# Tuning a two-helix minibinder against an archaeal PaREP1/PaREP8 protein

The target is a *Pyrobaculum* protein of the archaeal PaREP1/PaREP8 family.

Target sequence: MNCLVELAAYRARYLYPKGVEPVDAYLLFREFYRQLGTPLRAVIEFKVRKIGKRPSDFLERPWLFLRYMEEALGSHNAELLVSLFADFAKKHGVPPNVATEALRSEEGWKKLAQLLRNNGAG

Starting binder: QDKRRKLIFFKFLFRLFIEFLREVIEEKKKKYEKGDSPPELSEEVREIIRKFLIFFIKYFIKELLQ

In silico complex, binder last:
Amino acid sequence: MNCLVELAAYRARYLYPKGVEPVDAYLLFREFYRQLGTPLRAVIEFKVRKIGKRPSDFLERPWLFLRYMEEALGSHNAELLVSLFADFAKKHGVPPNVATEALRSEEGWKKLAQLLRNNGAG
Amino acid sequence: QDKRRKLIFFKFLFRLFIEFLREVIEEKKKKYEKGDSPPELSEEVREIIRKFLIFFIKYFIKELLQ
Repeated sequence: MNCLVELAAYRARYLYPKGVEPVDAYLLFREFYRQLGTPLRAVIEFKVRKIGKRPSDFLERPWLFLRYMEEALGSHNAELLVSLFADFAKKHGVPPNVATEALRSEEGWKKLAQLLRNNGAG
Repeated sequence: QDKRRKLIFFKFLFRLFIEFLREVIEEKKKKYEKGDSPPELSEEVREIIRKFLIFFIKYFIKELLQ
């Protein structure tokens, strides 16, 4: 367990610079991915490179994540990882279906981004 | 419910580690069958193994200490 990392992520969310909305879609995905821990991230990135792809691709475009995980790790592991993201996003007021679609398609990602911008404006 | 999610995640990491080791062994086995000298594990592979072992050790220590 990365308790120090989880505490840092918690503090960053609640102690973000004054007047800044607390979460956007990219921050949400990056925090989820970081919270997976170093061993899991390392094996994910190793397997993604082994199939000839770059981990930076899904870090820059998170709607590619499900497809990359299916190809690199198989559909069962990919579905588990997406469900972990949905659980994580739920803590930030994101419905599970919106979270799941965000990692599957650019359209889904845009809906997540808009939802989080609207929550931050409120 | 948090204990169940923690256990599910632990089992997921353990299964991925076993799958990873199996793949590493198969690659060395294939190179040996081609007559190549089996290569030493790459530094990246050794780092991945180390990271998993450290995680498992920390997990079990935390469970013992509460």

All structures and binding changes here were predicted by computer, not measured in the lab.

## The first helix and its flanks

The first mutant of the binder was F9Y/E23D. Phe9 had rested against the target's Leu36, Leu40 and Leu84, and Glu23 had formed a salt bridge with target Lys47. Computed binding went down. Asp23 kept the bridge, while Tyr9 traded its old packing for target Leu4 and a hydrogen bond to the Leu36 backbone, perhaps a poor exchange for hydrophobic contact.

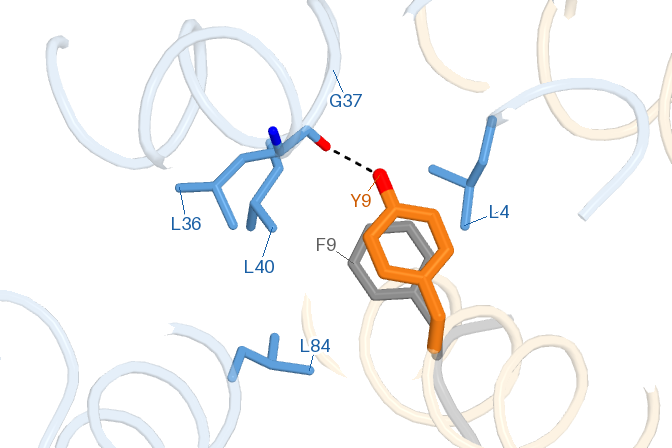
F9Y near target Leu4, Leu36, Leu40 and Leu84, with the old side chain gray, the new one orange and target residues blue. In every panel, a dashed line is a polar contact in that particular model; the text follows the consensus of the predictions, so the two can differ.

R15K/F55I changed the arginine that hydrogen-bonded to target Asn77 and the phenylalanine lying on target Pro39. The calculation strongly disfavored it. Lys15 and Ile55 kept those same partners, so the contacts alone do not explain the drop.

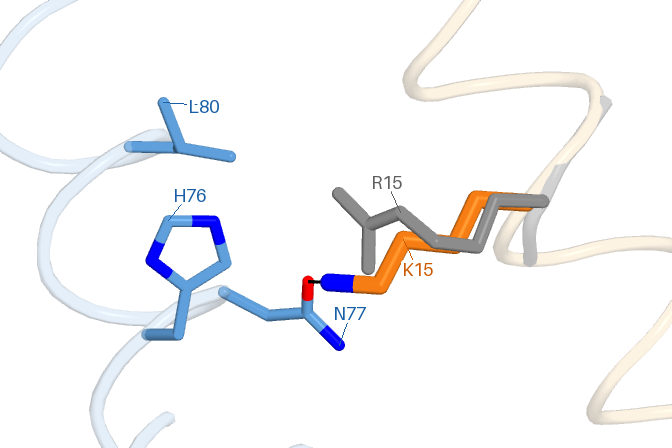
R15K beside target His76, Asn77 and Leu80.

L13V/F20V/K51Y/K62I reached across both helices. On the target, Leu13 had touched Leu40, Phe20 had met Val43 and Phe46, Lys51 had lain along Thr38 and Pro39, and Lys62 had grazed Cys3. The swaps were predicted to destabilize the complex greatly, and no reliable binding arrangement emerged. Valine may be too short to replace the ring at position 20, though any of the swaps could have contributed.

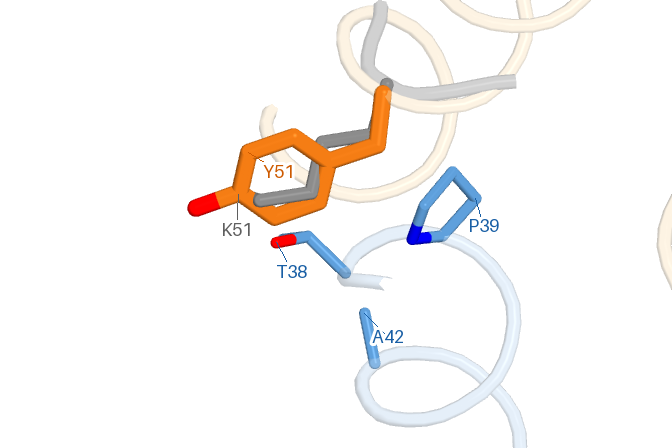
K51Y with target Thr38, Pro39 and Ala42.

Next came F9M/F12Y/E27F/F55Y. Phe12 had sat among the target's Leu40, Asn77, Leu80 and Leu81, Glu27 had paired with its Lys50, and Phe9 and Phe55 had covered its leucine patch and Pro39, respectively. Computed binding fell sharply, leaving the binder's placement uncertain. Plausible costs included a hydroxyl pushed among leucines at position 12 and the removal of the charge at 27.

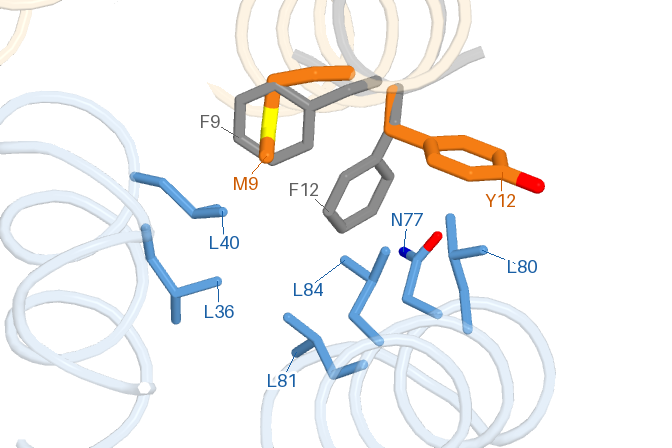
F12Y and F9M, overlaid on the earlier pose, with target Leu36, Leu40, Asn77, Leu80 and Leu84.

## Around the target's Leu40 and Asn77

In L13S/E19Q, the swaps replaced a leucine touching target Leu40 and a glutamate that only brushed target Asn77. The calculation favored this mutant, making it the best design so far. Gln19 hydrogen-bonded to Asn77, and Ser13 still touched Leu40, now joined there by the binder's Leu16 and Phe52. Binder Arg5 also came near the like-charged target Lys91. An amide can both donate and accept hydrogen bonds, which suits an asparagine partner, and the smaller serine may have let the helices settle closer.

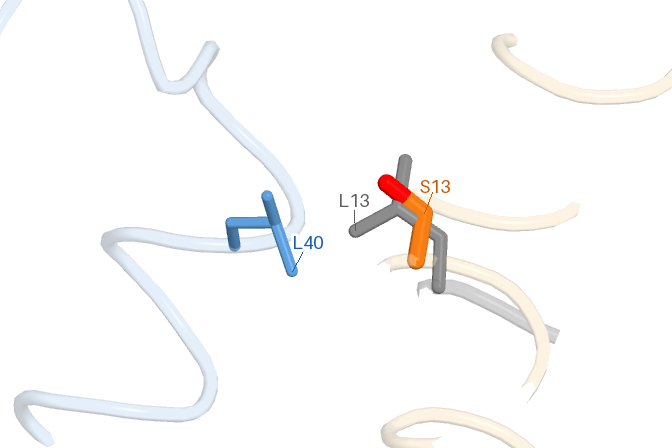
L13S next to target Leu40.

F12D/L16M/E27D was built on that design, in which Phe12 nestled among the target's leucines, Leu16 touched its Leu40 and Asn77, and Glu27 bridged to its Lys50. Computed binding dropped steeply and the binder shifted. Asp12 only skimmed target Thr38 and Pro39, Met16 moved to target Leu7 and Pro39, and Asp27 landed on target Leu15. Binder Glu44 lost its salt bridge to target Arg49, and binder Ile48 left target Val43. Burying a carboxylate among leucines is costly, so Asp12 was the likeliest cause.

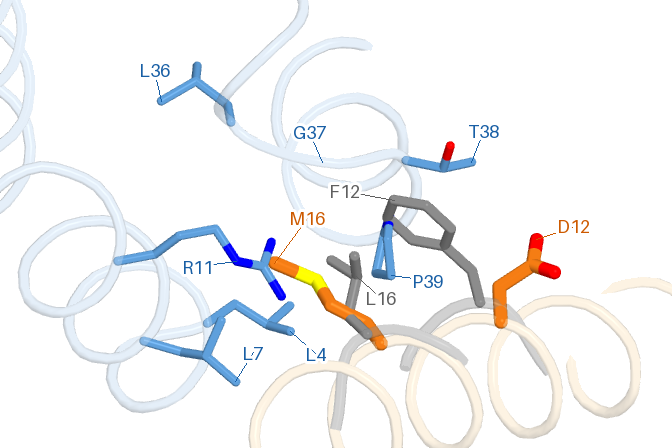
L16M and F12D, with the old binder overlaid on the new pose, near target Leu7, Thr38 and Pro39.

L16F/F20L/E27S altered Leu16, again beside target Leu40 and Asn77, along with Phe20 on target Val43 and Phe46 and Glu27 opposite target Lys50. A large destabilization was predicted, with no trustworthy model of the complex. A ring might crowd position 16, while the other swaps gave up aromatic surface and a charge.

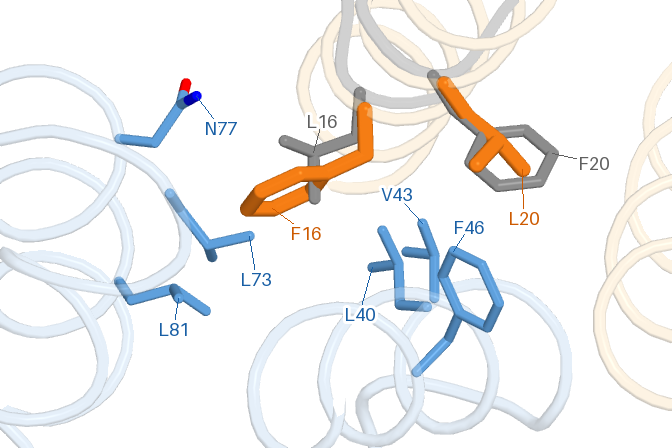
L16F and F20L, superimposed on the earlier pose, with target Leu40, Val43, Phe46 and Asn77.

With F9M/L16E/Q19E, the residues replaced were Phe9, now resting on target Leu84, Leu16 by target Leu40, and Gln19, the hydrogen-bond partner of target Asn77. This mutant was heavily disfavored, and its docking was unclear. It put two negative charges a helical turn apart against a largely uncharged surface, where shedding water would probably be expensive.

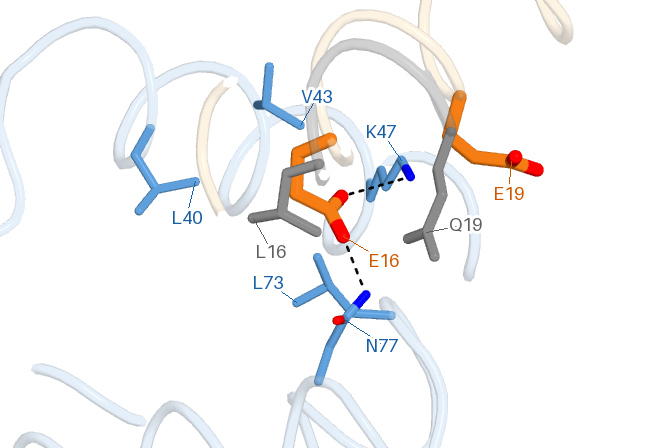
L16E and Q19E facing target Leu40, Lys47, Leu73 and Asn77.

I8Y/F12D/L16Y/I48V changed Ile8, barely within reach of target Leu84, the central Phe12 and Leu16 around target Leu40 and Asn77, and Ile48, which lay on the target's Ala42, Val43 and Phe46. Computed binding went far down, and the calculation could not place the binder with confidence. Aspartate at 12 was again a suspect, as was added bulk at 16.

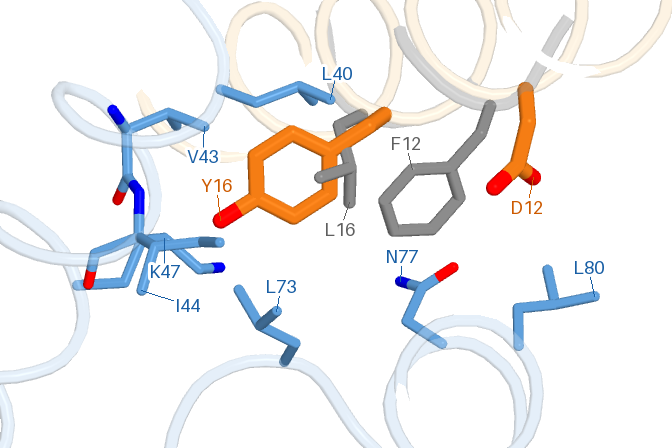
L16Y and F12D, set onto the earlier pose, among target Leu40, Val43, Asn77 and Leu80.

## The leucine patch and the Pro39 edge

F9Y/F12L/K31E/F52N swapped three phenylalanines and a lysine. On the target, Phe9 had touched Leu84, Phe12 had spanned Leu40, Asn77, Leu80, Leu81 and Leu84, and Phe52 had covered Pro39, Leu40 and Val43. Lys31 had no lasting partner. The set was predicted to stabilize the complex and became the best design so far.

Tyr9 packed against target Leu36 and Leu84, Leu12 kept Phe12's partners except Leu84, and Glu31 stayed clear. Asn52 touched target Pro39 and hydrogen-bonded to its backbone. Binder Ile8 gained target Leu80 and Leu84, and Leu16 gained target Leu73, while Ser13 left target Leu40 and both Phe20 and Ile48 left target Val43. Smaller side chains at 12 and 52 may have allowed a better seating. F9Y had also been in a disfavored mutant, so its value may depend on its neighbors.

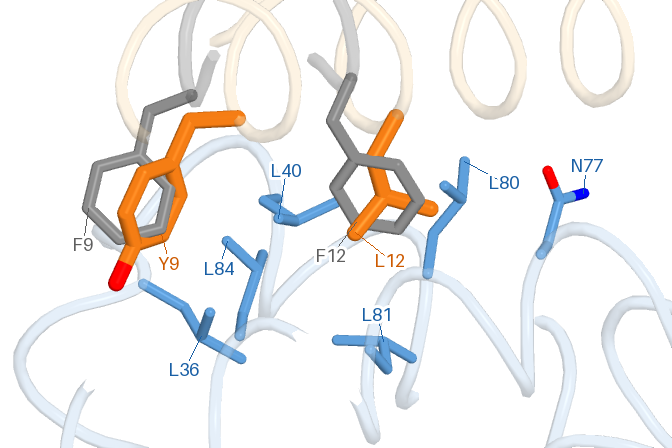
F12L and F9Y against target Leu36, Leu40, Leu80, Leu81 and Leu84.

L12H/L16F/F20W/E44K started from this new design. Leu12 and Leu16 had lined the target around Leu40 and Asn77, Phe20 and Glu44 had touched its Phe46, and Glu44 had also paired with its Arg49. The calculation disfavored the mutant by a wide margin and gave no dependable pose. Lys44 would face a like charge, and three larger side chains may have overfilled the interface.

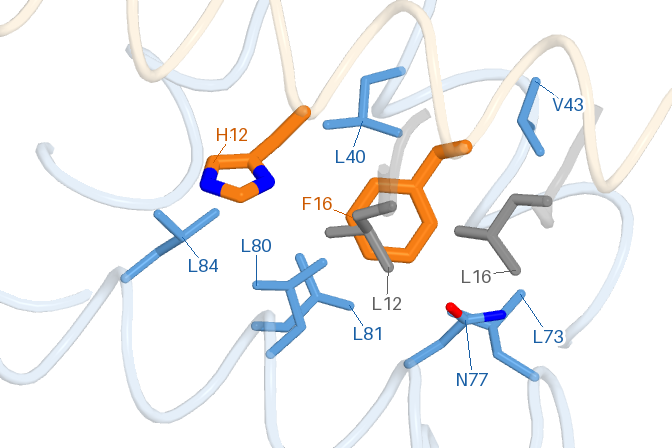
L16F and L12H near target Leu40, Leu73, Asn77 and Leu80.

R15S/E44I/V45M/K51I took away Arg15, hydrogen-bonded to target Asn77, Glu44, paired with target Arg49, Val45 on target Phe46, and Lys51 on target Thr38 and Pro39. Computed binding plunged, and the complex was left unresolved. Serine is probably too short to reach Asn77, and isoleucine cannot form a salt bridge.

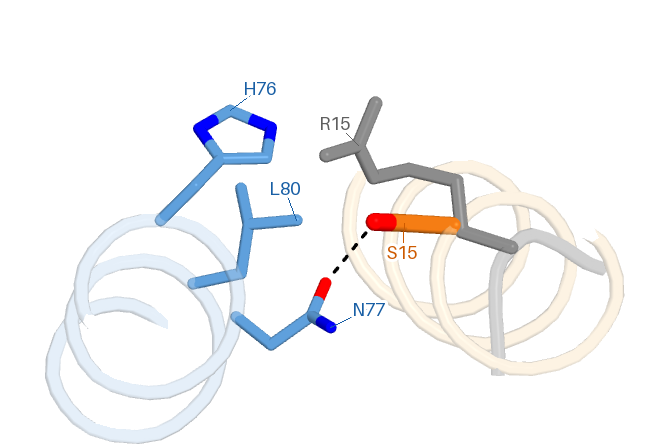
R15S opposite target His76, Asn77 and Leu80.

L12H/R15E/N52M involved Leu12 in the target's leucine patch, Arg15 at its Asn77 and Asn52 at its Pro39 backbone. The predicted result was a much less stable complex, with no convincing orientation. Histidine brought polarity to a greasy spot, and neither glutamate nor methionine could donate the old side-chain hydrogen bonds, so each swap may have cost something.

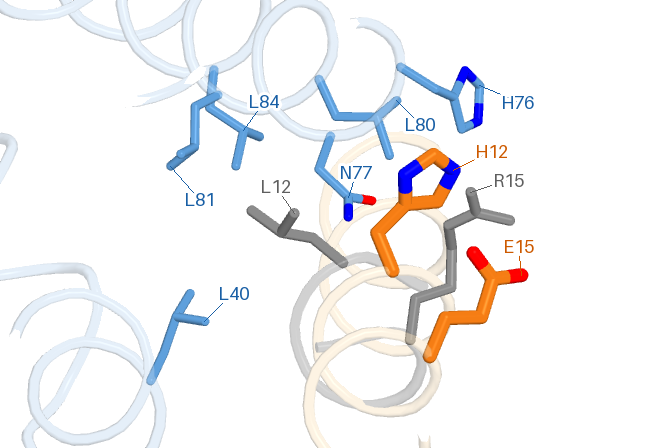
L12H and R15E, mapped onto the earlier pose, with target Leu40, Asn77, Leu80 and Leu81.

## The second helix

I48L/K51R made two conservative swaps, at Ile48 on the target's Ala42 and Phe46 and at Lys51 on its Thr38 and Pro39. Computed binding declined severely, and the binder found no well-defined position. Without new contacts to inspect, the cause was unclear, although isoleucine's particular branching may matter here.

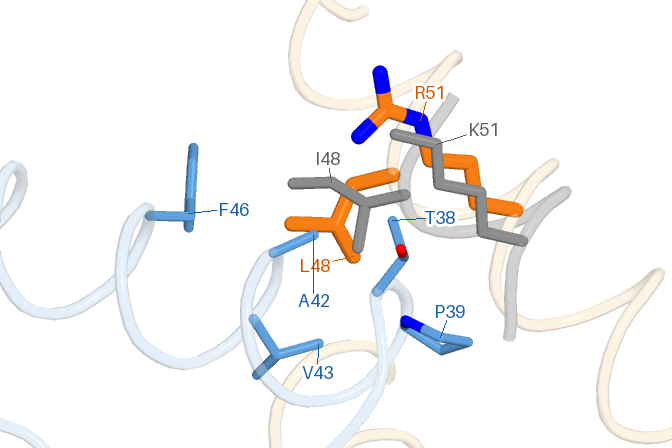
I48L and K51R along target Thr38, Pro39, Ala42 and Phe46.

## Aromatic positions on both helices

In Y9W/L12Q/N52Y, the outgoing residues were Tyr9 on target Leu36 and Leu84, Leu12 among the neighboring target leucines, and Asn52, hydrogen-bonded to target Pro39. The calculation came down firmly against it and yielded no credible arrangement. Glutamine was another polar replacement at 12, and the larger rings may have undone the fit at 9 and 52.

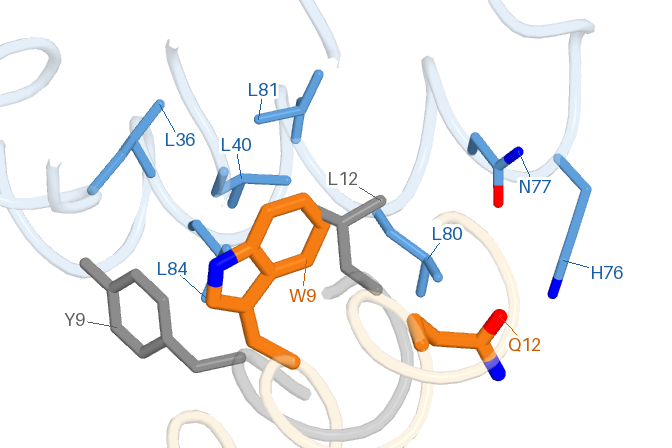
Y9W and L12Q, overlaid on the earlier pose, with target Leu36, Leu40, Leu80 and Leu84.

I8W/F20I/F55M exchanged Ile8, which touched target Leu80 and Leu84, and the rings of Phe20 and Phe55, which lay on target Phe46 and Pro39, respectively. It was predicted to destabilize the complex substantially, and its pose could not be trusted. Flat rings pack well against both phenylalanine and proline, so their loss may have hurt, as may tryptophan's bulk.

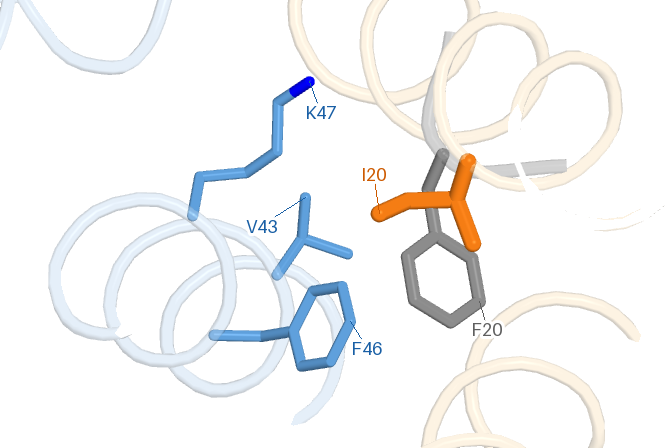
F20I by target Val43, Phe46 and Lys47.

## The rim and middle of the interface

R5Y/I8L/K51M changed Arg5, which formed a salt bridge with target Asp87 but sat near target Lys91, Ile8 on target Leu80 and Leu84, and Lys51 on target Thr38 and Pro39. Computed binding went up, and this became the best design so far. Tyr5 hydrogen-bonded to target Gln35 and packed on Leu84, which Leu8 also touched. Met51 kept lysine's partners and added target Ala42, while binder Arg4 took over the bridge to Asp87. The gain may reflect relieved repulsion and extra hydrophobic contact, though no swap was tested alone.

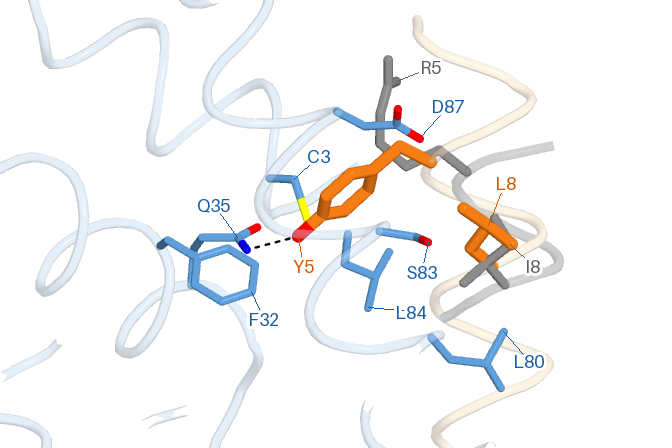
R5Y and I8L near target Gln35, Leu80, Leu84 and Asp87.

L16A/E23D/Y32K replaced Leu16, on target Leu73 and Asn77, Glu23, paired with target Lys47, and Tyr32, which had no consistent target contact. Computed binding was essentially unchanged, and the swaps were not kept. Ala16 made only glancing contacts, Asp23 preserved the salt bridge, and Lys32 remained unengaged. Binder Leu12 reached target Leu40 and Gln19 hydrogen-bonded to the target's Leu73 backbone, possibly making up for the lost packing.

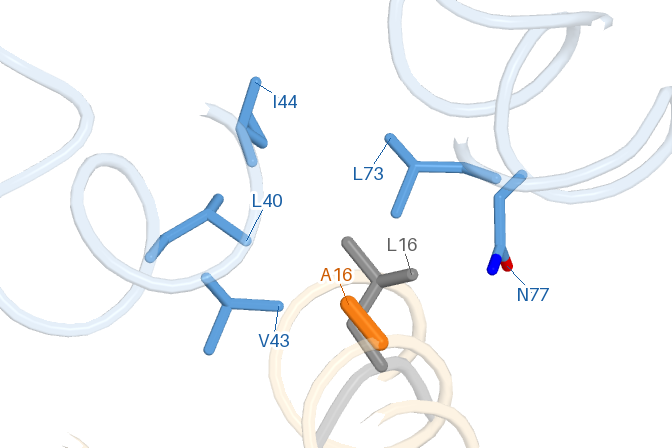
L16A amid target Leu40, Val43, Leu73 and Asn77.

## What this target wants

The best design overall combined L13S/E19Q, F9Y/F12L/K31E/F52N and R5Y/I8L/K51M. The calculation favored it greatly over the starting binder and modelled its interface with confidence.

Final binder: QDKRYKLLYFKLSFRLFIQFLREVIEEKKKEYEKGDSPPELSEEVREIIRMNLIFFIKYFIKELLQ

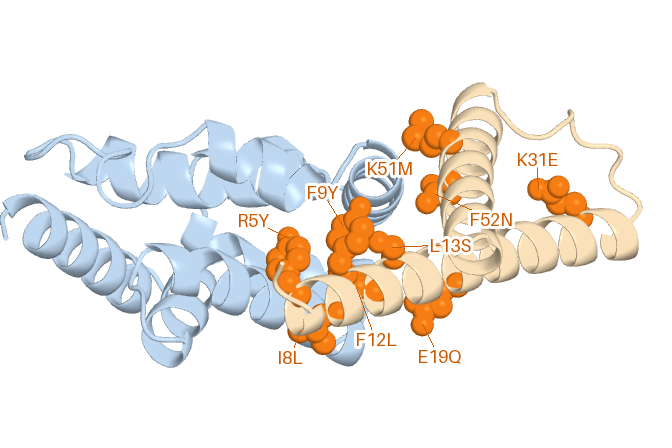
The final complex, with the target pale blue, the binder pale orange and side chains that differ from the start as orange spheres.

The predictions favor a mostly hydrophobic first helix over the target's Leu36, Leu40, Leu80, Leu81 and Leu84, supplied by the binder's Tyr5, Leu8, Tyr9 and Leu12. The tyrosines add hydrogen bonds to target Gln35 and the Leu36 backbone. Position 12 appears to need a nonpolar side chain, while 16 accommodates leucine or alanine and 13 can be small. Binder Arg15 and Gln19 provide long hydrogen-bonding side chains for target Asn77.

Elsewhere, the favored design surrounds target Phe46 with Phe20, Val45 and Ile48, and target Pro39 with Met51, Phe55 and the backbone-binding amide of Asn52. Complementary charges line the rim: binder Arg4 with target Asp87, an acid at 23 with target Lys47, and Glu44 with target Arg49.

The predictions argue against polar or charged residues at binder position 12, rings or acids at 16, and replacing Arg15, Phe20, Glu44, Ile48 or Phe55. Because the swaps always came in groups, these cautions are inferences from recurring patterns.